# Fitting a nanobody to a Robertkochia four-helix bundle

A phenylalanine, ringed by binder side chains, marks this site on a four-helix bundle protein from Robertkochia. Around it, oily residues mingle with lysines and glutamates.

Target: MNHLEIKSFEFSLNIVKFCKGLATEQKEYIISKQLLKSGTAIGANYREAAYAESRADFIHKMCISQKECNETIYWLDILQRSNDYDEEFQKQLKEEATVLMKLISKTILTAKRNRKAQKI

Starting nanobody: DVQLVESGGGLVHPGGSLRLSCAASGRTSDLAYTGWFRQAPGKDREFVAAIVLSFGSTYYADSVQGRFTISRDNDKNSVYLQMNSLKPEDTAVYYCAASLTLGRVRRPESYAYWGRGTQVTVSS

Predicted complex (target, then binder):
């Protein structure tokens, strides 16, 4: 069982629940859409990487997952700095996204190192 | 749907302890957090404590901080409220509640499912 696969899926479920709360309870429809898209894309792009046609394609798909994770942290930071939204979950979600960023970055670095080792 | 069943209420002297249990059944995988509310006669329902099922993060009303501890057993789909140093002011019907969203944990409107309640009485 892969930690990145499990954590990215669990994070996506939490993002869905959080963004639904923003929309239905706080009538926030703009940031919640952006956060939903970027937050769920982390795991989605990780799953696409499993069907990569090459190591280069795998690295590319993982870099997309990394960019989505960075964007997710950005939206959570914006929400945290706003006095209009519930702060109780933004910190926890940012901590999870930070863990995902570290795992994704390690995966990319390992894949790049192995690609160089195979180059002649 | 989700059904919530409270247990563990009763009569206790001031300074005593009780442990409330909330057993969830049905589609419990959709739940975001579970909490406890209480309602004394003639008063509005008030927030007591909540636990986020995925994170394990806990939230408490100021009036119970340091005396009550909320915990979970995800394998049994159960949440517990350990109530220590009970005061007559803690006398109320205690309701277990659960939410589908990571919304405003302290607001009763954020909770989709409610139990029938269990009476807690703190009296000499």
């Amino acid at each position: 069982m892969n930690h990145l696969e499990i954590k990215s899926f669990e994070f996506s479920l939490n993002i869905v629940k959080f963004c639904k709360g923003l929309a239905t309870e706080q009538k926030e429809y703009i940031i919640s859409k952006q956060l939903l898209k970027s937050g769920t894309a982390i795991g989605a792009n990780y799953r696409e990487a499993a069907y990569a046609e090459s190591r280069a394609d795998f690295i590319h798909k993982m870099c997309i997952s990394q960019k989505e994770c960075n964007e997710t942290i950005y939206w959570l930071d914006i929400l945290q700095r706003s006095n209009d939204y519930d702060e109780e979950f933004q910190k926890q979600l940012k901590e999870e996204a930070t863990v995902l960023m570290k795992l994704i970055s390690k995966t990319i670095l390992t894949a790049k190192r192995n690609r160089k080792a195979q180059k002649i | 749907d989700v059904q919530l069943v409270e247990s563990g209420g009763g009569l206790v002297h001031p300074g005593g302890s009780l442990r409330l249990s909330c057993a969830a059944s049905g589609r419990t995988s959709d739940l975001a957090y579970t909490g406890w509310f209480r309602q004394a006669p003639g008063k509005d329902r008030e927030f007591v404590a909540a636990i986020v099922l995925s994170f394990g993060s806990t939230y408490y009303a100021d009036s119970v901080q340091g005396r009550f501890t909320i915990s979970r057993d995800n394998d049994k789909n159960s949440v517990y409220l350990q109530m220590n140093s009970l005061k007559p002011e803690d006398t109320a019907v205690y309701y277990c509640a659960a939410s589908l969203t990571l919304g405003r944990v302290r607001r009763p409107e954020s909770y989709a499912y409610w139990g029938r309640g269990t009476q807690v009485t703190v009296s000499s």

Every structure and binding effect here is computed, not measured. Each candidate carries edits to the template, the best nanobody so far. Numbering runs sequentially along each chain, with no antibody scheme.

## Leucine 53 to tryptophan, serine 57 to tyrosine, glycine 103 to isoleucine

In the binder, Leu53 has no lasting contact, Ser57 hydrogen-bonds to target Gln92, and Gly103 grazes the surface. Do these edits enhance predicted binding?

No, they diminish it. Trp53 finds no partner, Tyr57 hydrogen-bonds to target Glu95 and Glu96, and Ile103 settles against target Phe18 and Leu22. Binder Phe55 loses target Leu93, perhaps crowded by the new tyrosine.

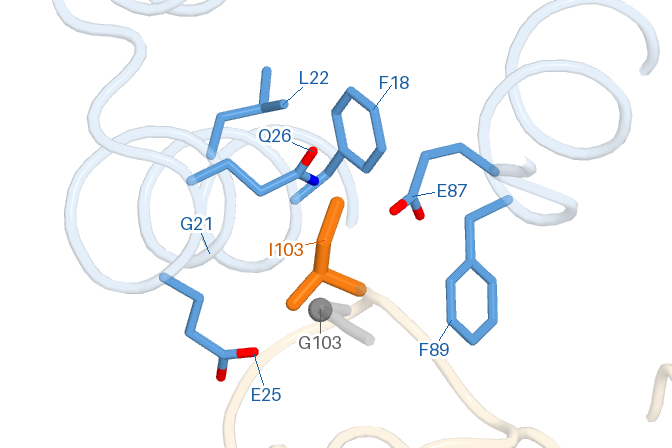
Glycine 103 (gray) to isoleucine (orange), with target residues including Phe18, Leu22 and Glu25 in blue. In every panel, a dashed line is a polar contact in that particular model; the discussion ignores those that don't recur across predictions.

## Tyrosine 33 to tryptophan, phenylalanine 55 to leucine, leucine 102 to asparagine

Binder Tyr33 touches target Phe89, Phe55 reaches target Leu93, and Leu102 nestles against target Phe18 and Phe89. Is modelled binding better or worse?

Far worse, with no reliable placement. Polar asparagine probably suits those aromatic rings poorly, though the other edits may contribute.

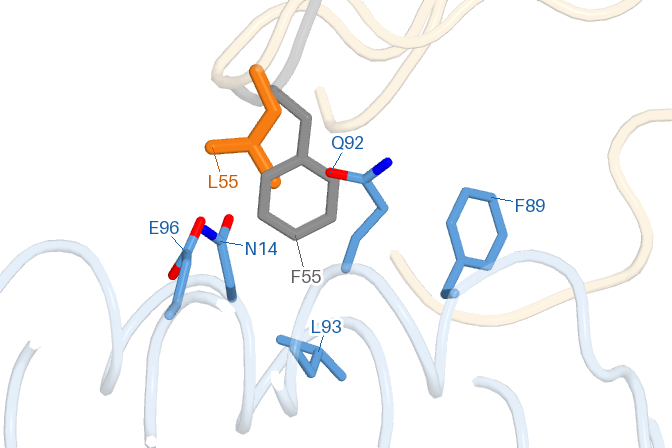
Phenylalanine 55 to leucine, overlaid on the template's pose near target Gln92, Leu93 and Glu96.

## Serine 54 to threonine, phenylalanine 55 to glycine, glycine 103 to isoleucine

Binder Ser54 hydrogen-bonds to target Asn14, Phe55 lies across target Asn14, Gln92, Leu93 and Glu96, and Gly103 hardly engages. Should this candidate bind worse than the template?

No, it is predicted to bind better and becomes the template. Thr54 meets target Glu10, Leu13 and Asn14, while Gly55 only brushes Glu10. Ile103 covers target Phe18, Gly21, Leu22, Glu25 and Gln26, plausibly burying oily surface that glycine leaves open. Since Ile103 also appears in the first candidate, its company evidently matters.

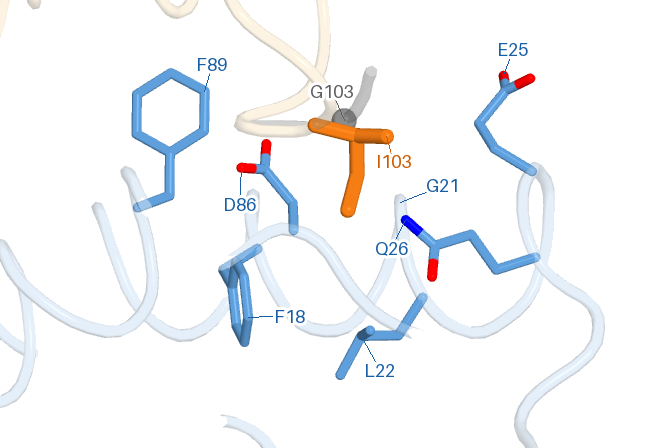
Glycine 103 to isoleucine beside target Phe18, Gly21 and Leu22.

## Valine 52 to threonine, threonine 101 to isoleucine, arginine 104 to glycine

Binder Val52 rests on target Phe89, Thr101 on target Lys20 and Gly21, and Arg104 on target Asp86. Is predicted binding preserved?

No, it is greatly reduced, and no dependable complex emerges. A hydroxyl beside Phe89, extra bulk at 101 or a floppier loop could each be responsible.

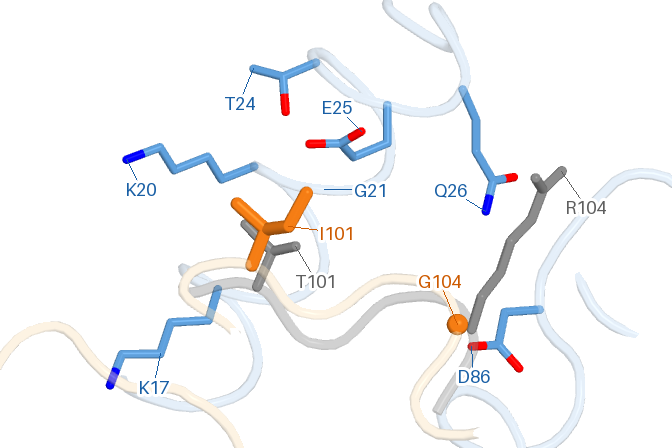
Threonine 101 to isoleucine and arginine 104 to glycine, overlaid on the template's pose near target Lys20 and Asp86.

## Valine 52 to alanine, arginine 104 to leucine, arginine 106 to tyrosine

Binder Val52 touches target Phe89, Arg104 meets target Asp86, and Arg106 forms a salt bridge with target Glu88. Is computed binding enhanced?

No, it falls sharply, leaving the placement uncertain. Removing two positive charges beside an acidic patch is a plausible cause.

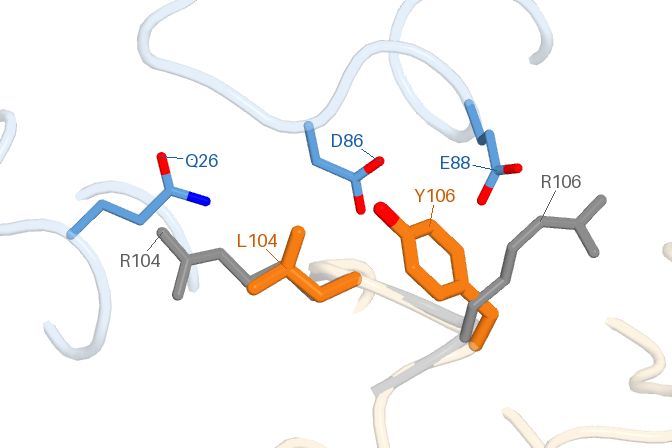
Arginine 104 to leucine and arginine 106 to tyrosine, overlaid on the template's pose near target Asp86 and Glu88.

## Alanine 32 to glycine, serine 57 to tyrosine, leucine 100 to glutamate

Binder Ala32 leans on target Lys17, which Leu100 only skims, and Ser57 touches target Gln92. Does predicted binding come out better or worse?

Better, and all three edits enter the template. Gly32 scarcely reaches Lys17, but Glu100 forms a salt bridge with target Lys20. Tyr57 spreads over target Phe89, Gln92 and Glu96, hydrogen-bonding to the last. Charge pairing probably helps, and the tyrosine may fit more easily now that binder Phe55 is gone.

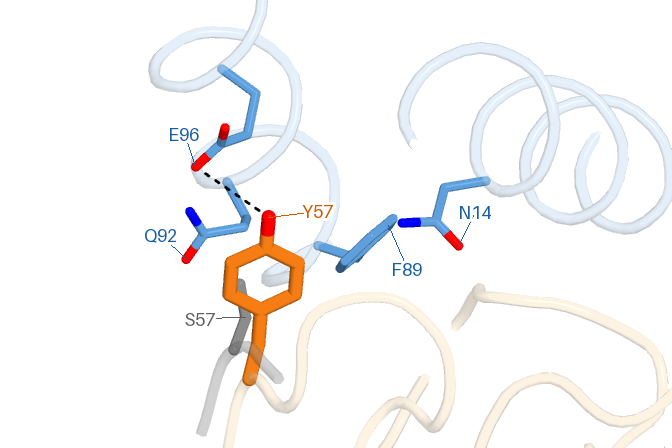
Serine 57 to tyrosine beside target Phe89, Gln92 and Glu96.

## Valine 52 to glutamine, threonine 54 to histidine, threonine 101 to serine

Binder Val52 contacts target Phe89, Thr54 sits against target Glu10 and Asn14, and Thr101 hydrogen-bonds to target Glu25. Should weaker binding be expected?

Yes, much weaker, with no convincing arrangement predicted. All three edits remove compact, branched side chains whose shapes may matter.

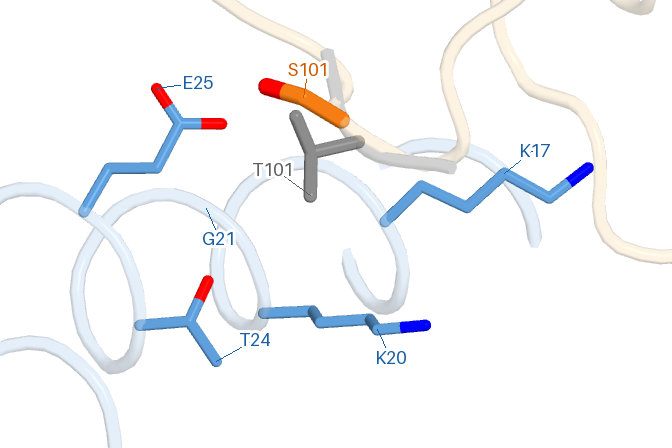
Threonine 101 to serine, overlaid on the template's pose near target Lys20, Gly21 and Glu25.

## Tyrosine 33 to phenylalanine, leucine 102 to valine, isoleucine 103 to glutamine

Binder Tyr33 now just brushes target Phe89. Leu102 contacts target Asn14, Lys17, Phe18 and Phe89, and Ile103 covers the patch around target Leu22. Is modelled binding preserved?

No, it is reduced. Phe33 has no stable partner. Val102 keeps the backbone hydrogen bond to Lys17 but loses Asn14 and Phe18. Gln103 hydrogen-bonds to target Gln26 and the Phe18 backbone, which may not repay the lost hydrophobic packing.

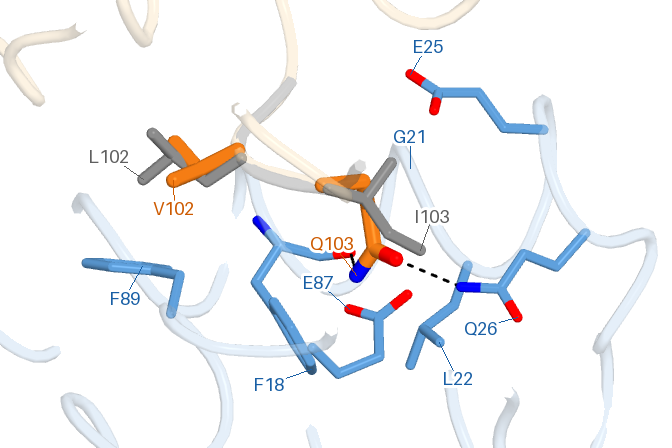
Leucine 102 to valine and isoleucine 103 to glutamine beside target Phe18, Leu22 and Gln26.

## Serine 29 to glutamine, tyrosine 59 to leucine, arginine 106 to glycine

Binder Ser29 makes a backbone hydrogen bond to target Lys17, while Tyr59 and Arg106 engage target Glu88. Do the edits strengthen predicted binding?

No, they weaken it greatly. Leu59 still touches Glu88, but Gly106 offers no salt bridge, and binder residues 29 and 31 both lose their bonds to Lys17. These polar losses probably add up.

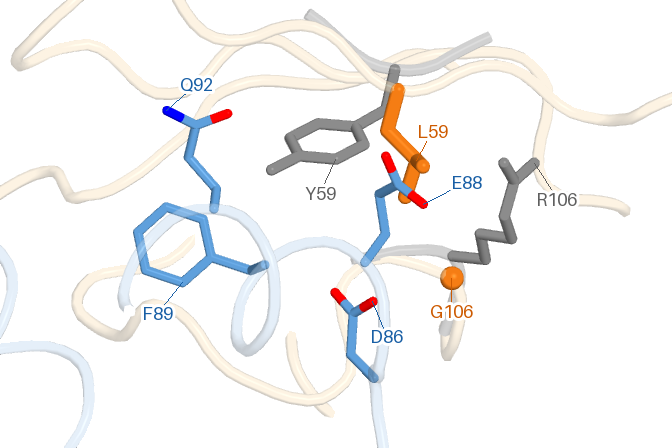
Tyrosine 59 to leucine and arginine 106 to glycine beside target Glu88 and Phe89.

## Leucine 31 to tyrosine, valine 52 to tyrosine, tyrosine 57 to threonine

The backbone of binder Leu31 hydrogen-bonds to target Lys17, and Val52 and Tyr57 share target Phe89. Is computed binding better or worse?

Much worse, without a trustworthy pose. Tyrosine may be too large at 52, and threonine too short to reach target Glu96.

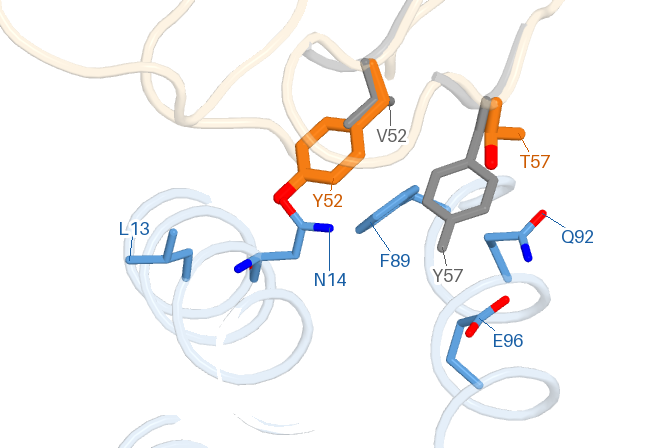
Valine 52 to tyrosine and tyrosine 57 to threonine, overlaid on the template's pose near target Phe89 and Glu96.

## Serine 29 to asparagine, threonine 101 to alanine, serine 110 to arginine

Binder Ser29 hydrogen-bonds to target Lys17, and Thr101 and Ser110 both do so to target Glu25. Is this candidate expected to trail the template?

Yes, by a wide margin. Arg110 gains a salt bridge with Glu25, yet Asn29 and Ala101 make only glancing contact, and binder Tyr57 slips off target Phe89. The new charge pair apparently cannot replace a close fit.

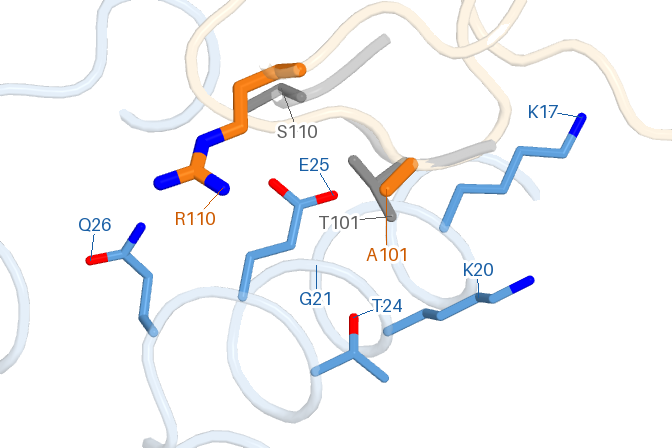
Threonine 101 to alanine and serine 110 to arginine beside target Gly21 and Glu25.

## Tyrosine 33 to histidine, valine 52 to leucine, isoleucine 103 to valine

Binder Val52 presses on target Phe89, which Tyr33 grazes, and Ile103 covers target Gly21 and Leu22. Does predicted binding hold up?

No, it drops steeply, and the pose is unresolved. Both aliphatic positions stay oily, so size may matter, although His33 could also be responsible.

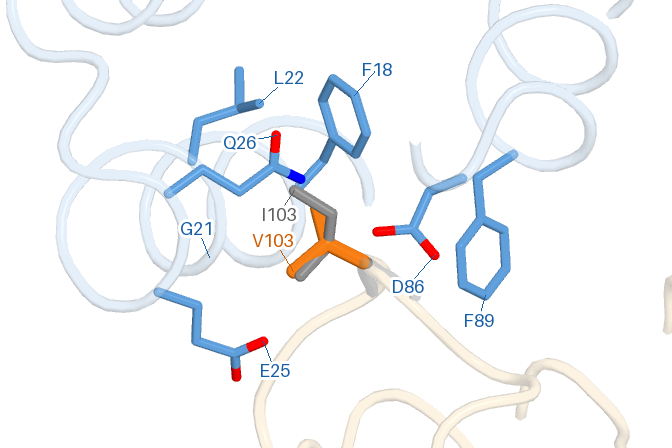
Isoleucine 103 to valine beside target Gly21, Leu22 and Glu25.

## Tyrosine 57 to leucine, tyrosine 59 to tryptophan, leucine 102 to isoleucine

Binder Tyr57 hydrogen-bonds to target Glu96, Tyr59 touches target Glu88, and Leu102 meets target Phe18 and Phe89. Is modelled binding improved?

No, it is far poorer, with no credible placement. Leu57 lacks tyrosine's hydroxyl, and the altered shapes at 59 and 102 may fit badly.

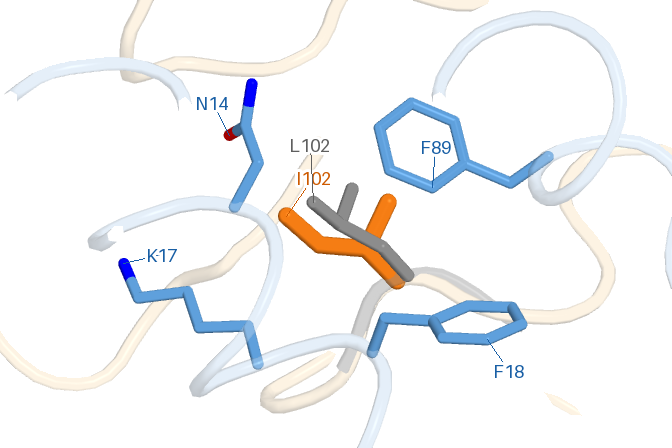
Leucine 102 to isoleucine beside target Asn14, Lys17, Phe18 and Phe89.

## Valine 52, arginine 104 and arginine 106, each to histidine

These binder residues contact target Phe89, Asp86 and Glu88, respectively. Do histidines leave predicted binding better or worse?

Far worse, and the nanobody sits differently. His52 hardly engages, His104 hydrogen-bonds to target Asp86 and Gln92, and His106 moves to target Lys91 and Glu95. Mostly uncharged, histidine is probably a poor substitute in the Glu88 salt bridge.

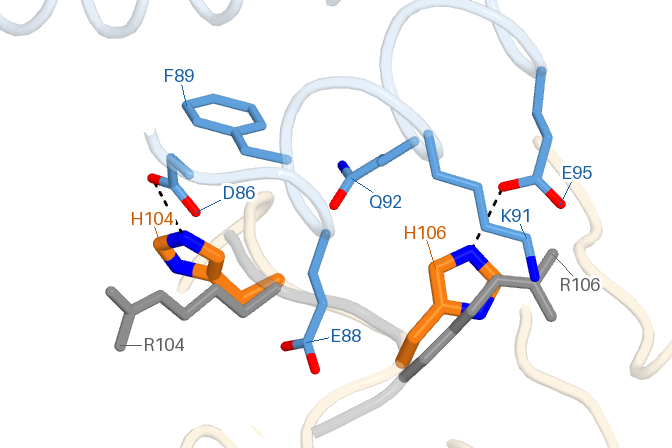
Arginines 104 and 106 to histidine near target Asp86, Glu88 and Glu95, with the template overlaid on the candidate's pose.

## Leucine 31 to aspartate, isoleucine 103 to threonine, serine 110 to arginine

Binder Leu31 hydrogen-bonds through its backbone to target Lys17, Ile103 covers target Leu22, and Ser110 hydrogen-bonds to target Glu25. Should this candidate bind less well?

Yes, far less well by prediction, and its position is unclear. Smaller, polar Thr103 may cover the oily patch poorly, but its effect is not isolated.

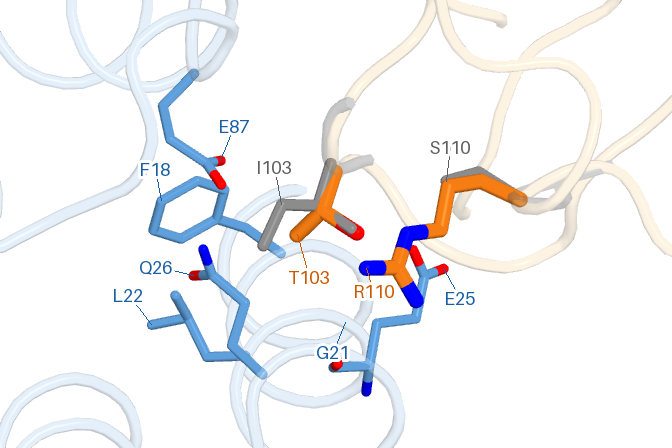
Isoleucine 103 to threonine and serine 110 to arginine, overlaid on the template's pose near target Leu22 and Glu25.

## What does this target want?

The best design, predicted to bind far better than the start, carries Gly32, Thr54, Gly55, Tyr57, Glu100 and Ile103.

Final nanobody: DVQLVESGGGLVHPGGSLRLSCAASGRTSDLGYTGWFRQAPGKDREFVAAIVLTGGYTYYADSVQGRFTISRDNDKNSVYLQMNSLKPEDTAVYYCAASETLIRVRRPESYAYWGRGTQVTVSS

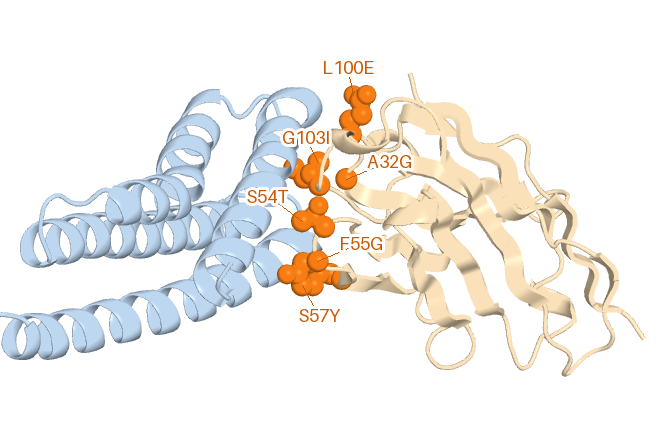
The final complex, with the target pale blue, the binder pale orange and side chains that differ from the start as orange spheres.

The predictions favor a closely fitted hydrophobic center: binder Val52 and Tyr57 against target Phe89, Leu102 against target Phe18 and Phe89, and Ile103 over target Gly21 and Leu22. Around it they favor matched polar partners, with binder Glu100 facing target Lys20, Arg104 and Arg106 facing target Asp86 and Glu88, and the small hydroxyl-bearing Thr101 and Ser110 facing target Glu25. The binder's backbone adds hydrogen bonds to target Asn14 and Lys17.

They disfavor replacing Val52, reshaping Leu102, making Ile103 smaller or polar, removing the arginines, and possibly combining rings at 55 and 57. Because the edits always come in groups, each of these preferences remains an inference.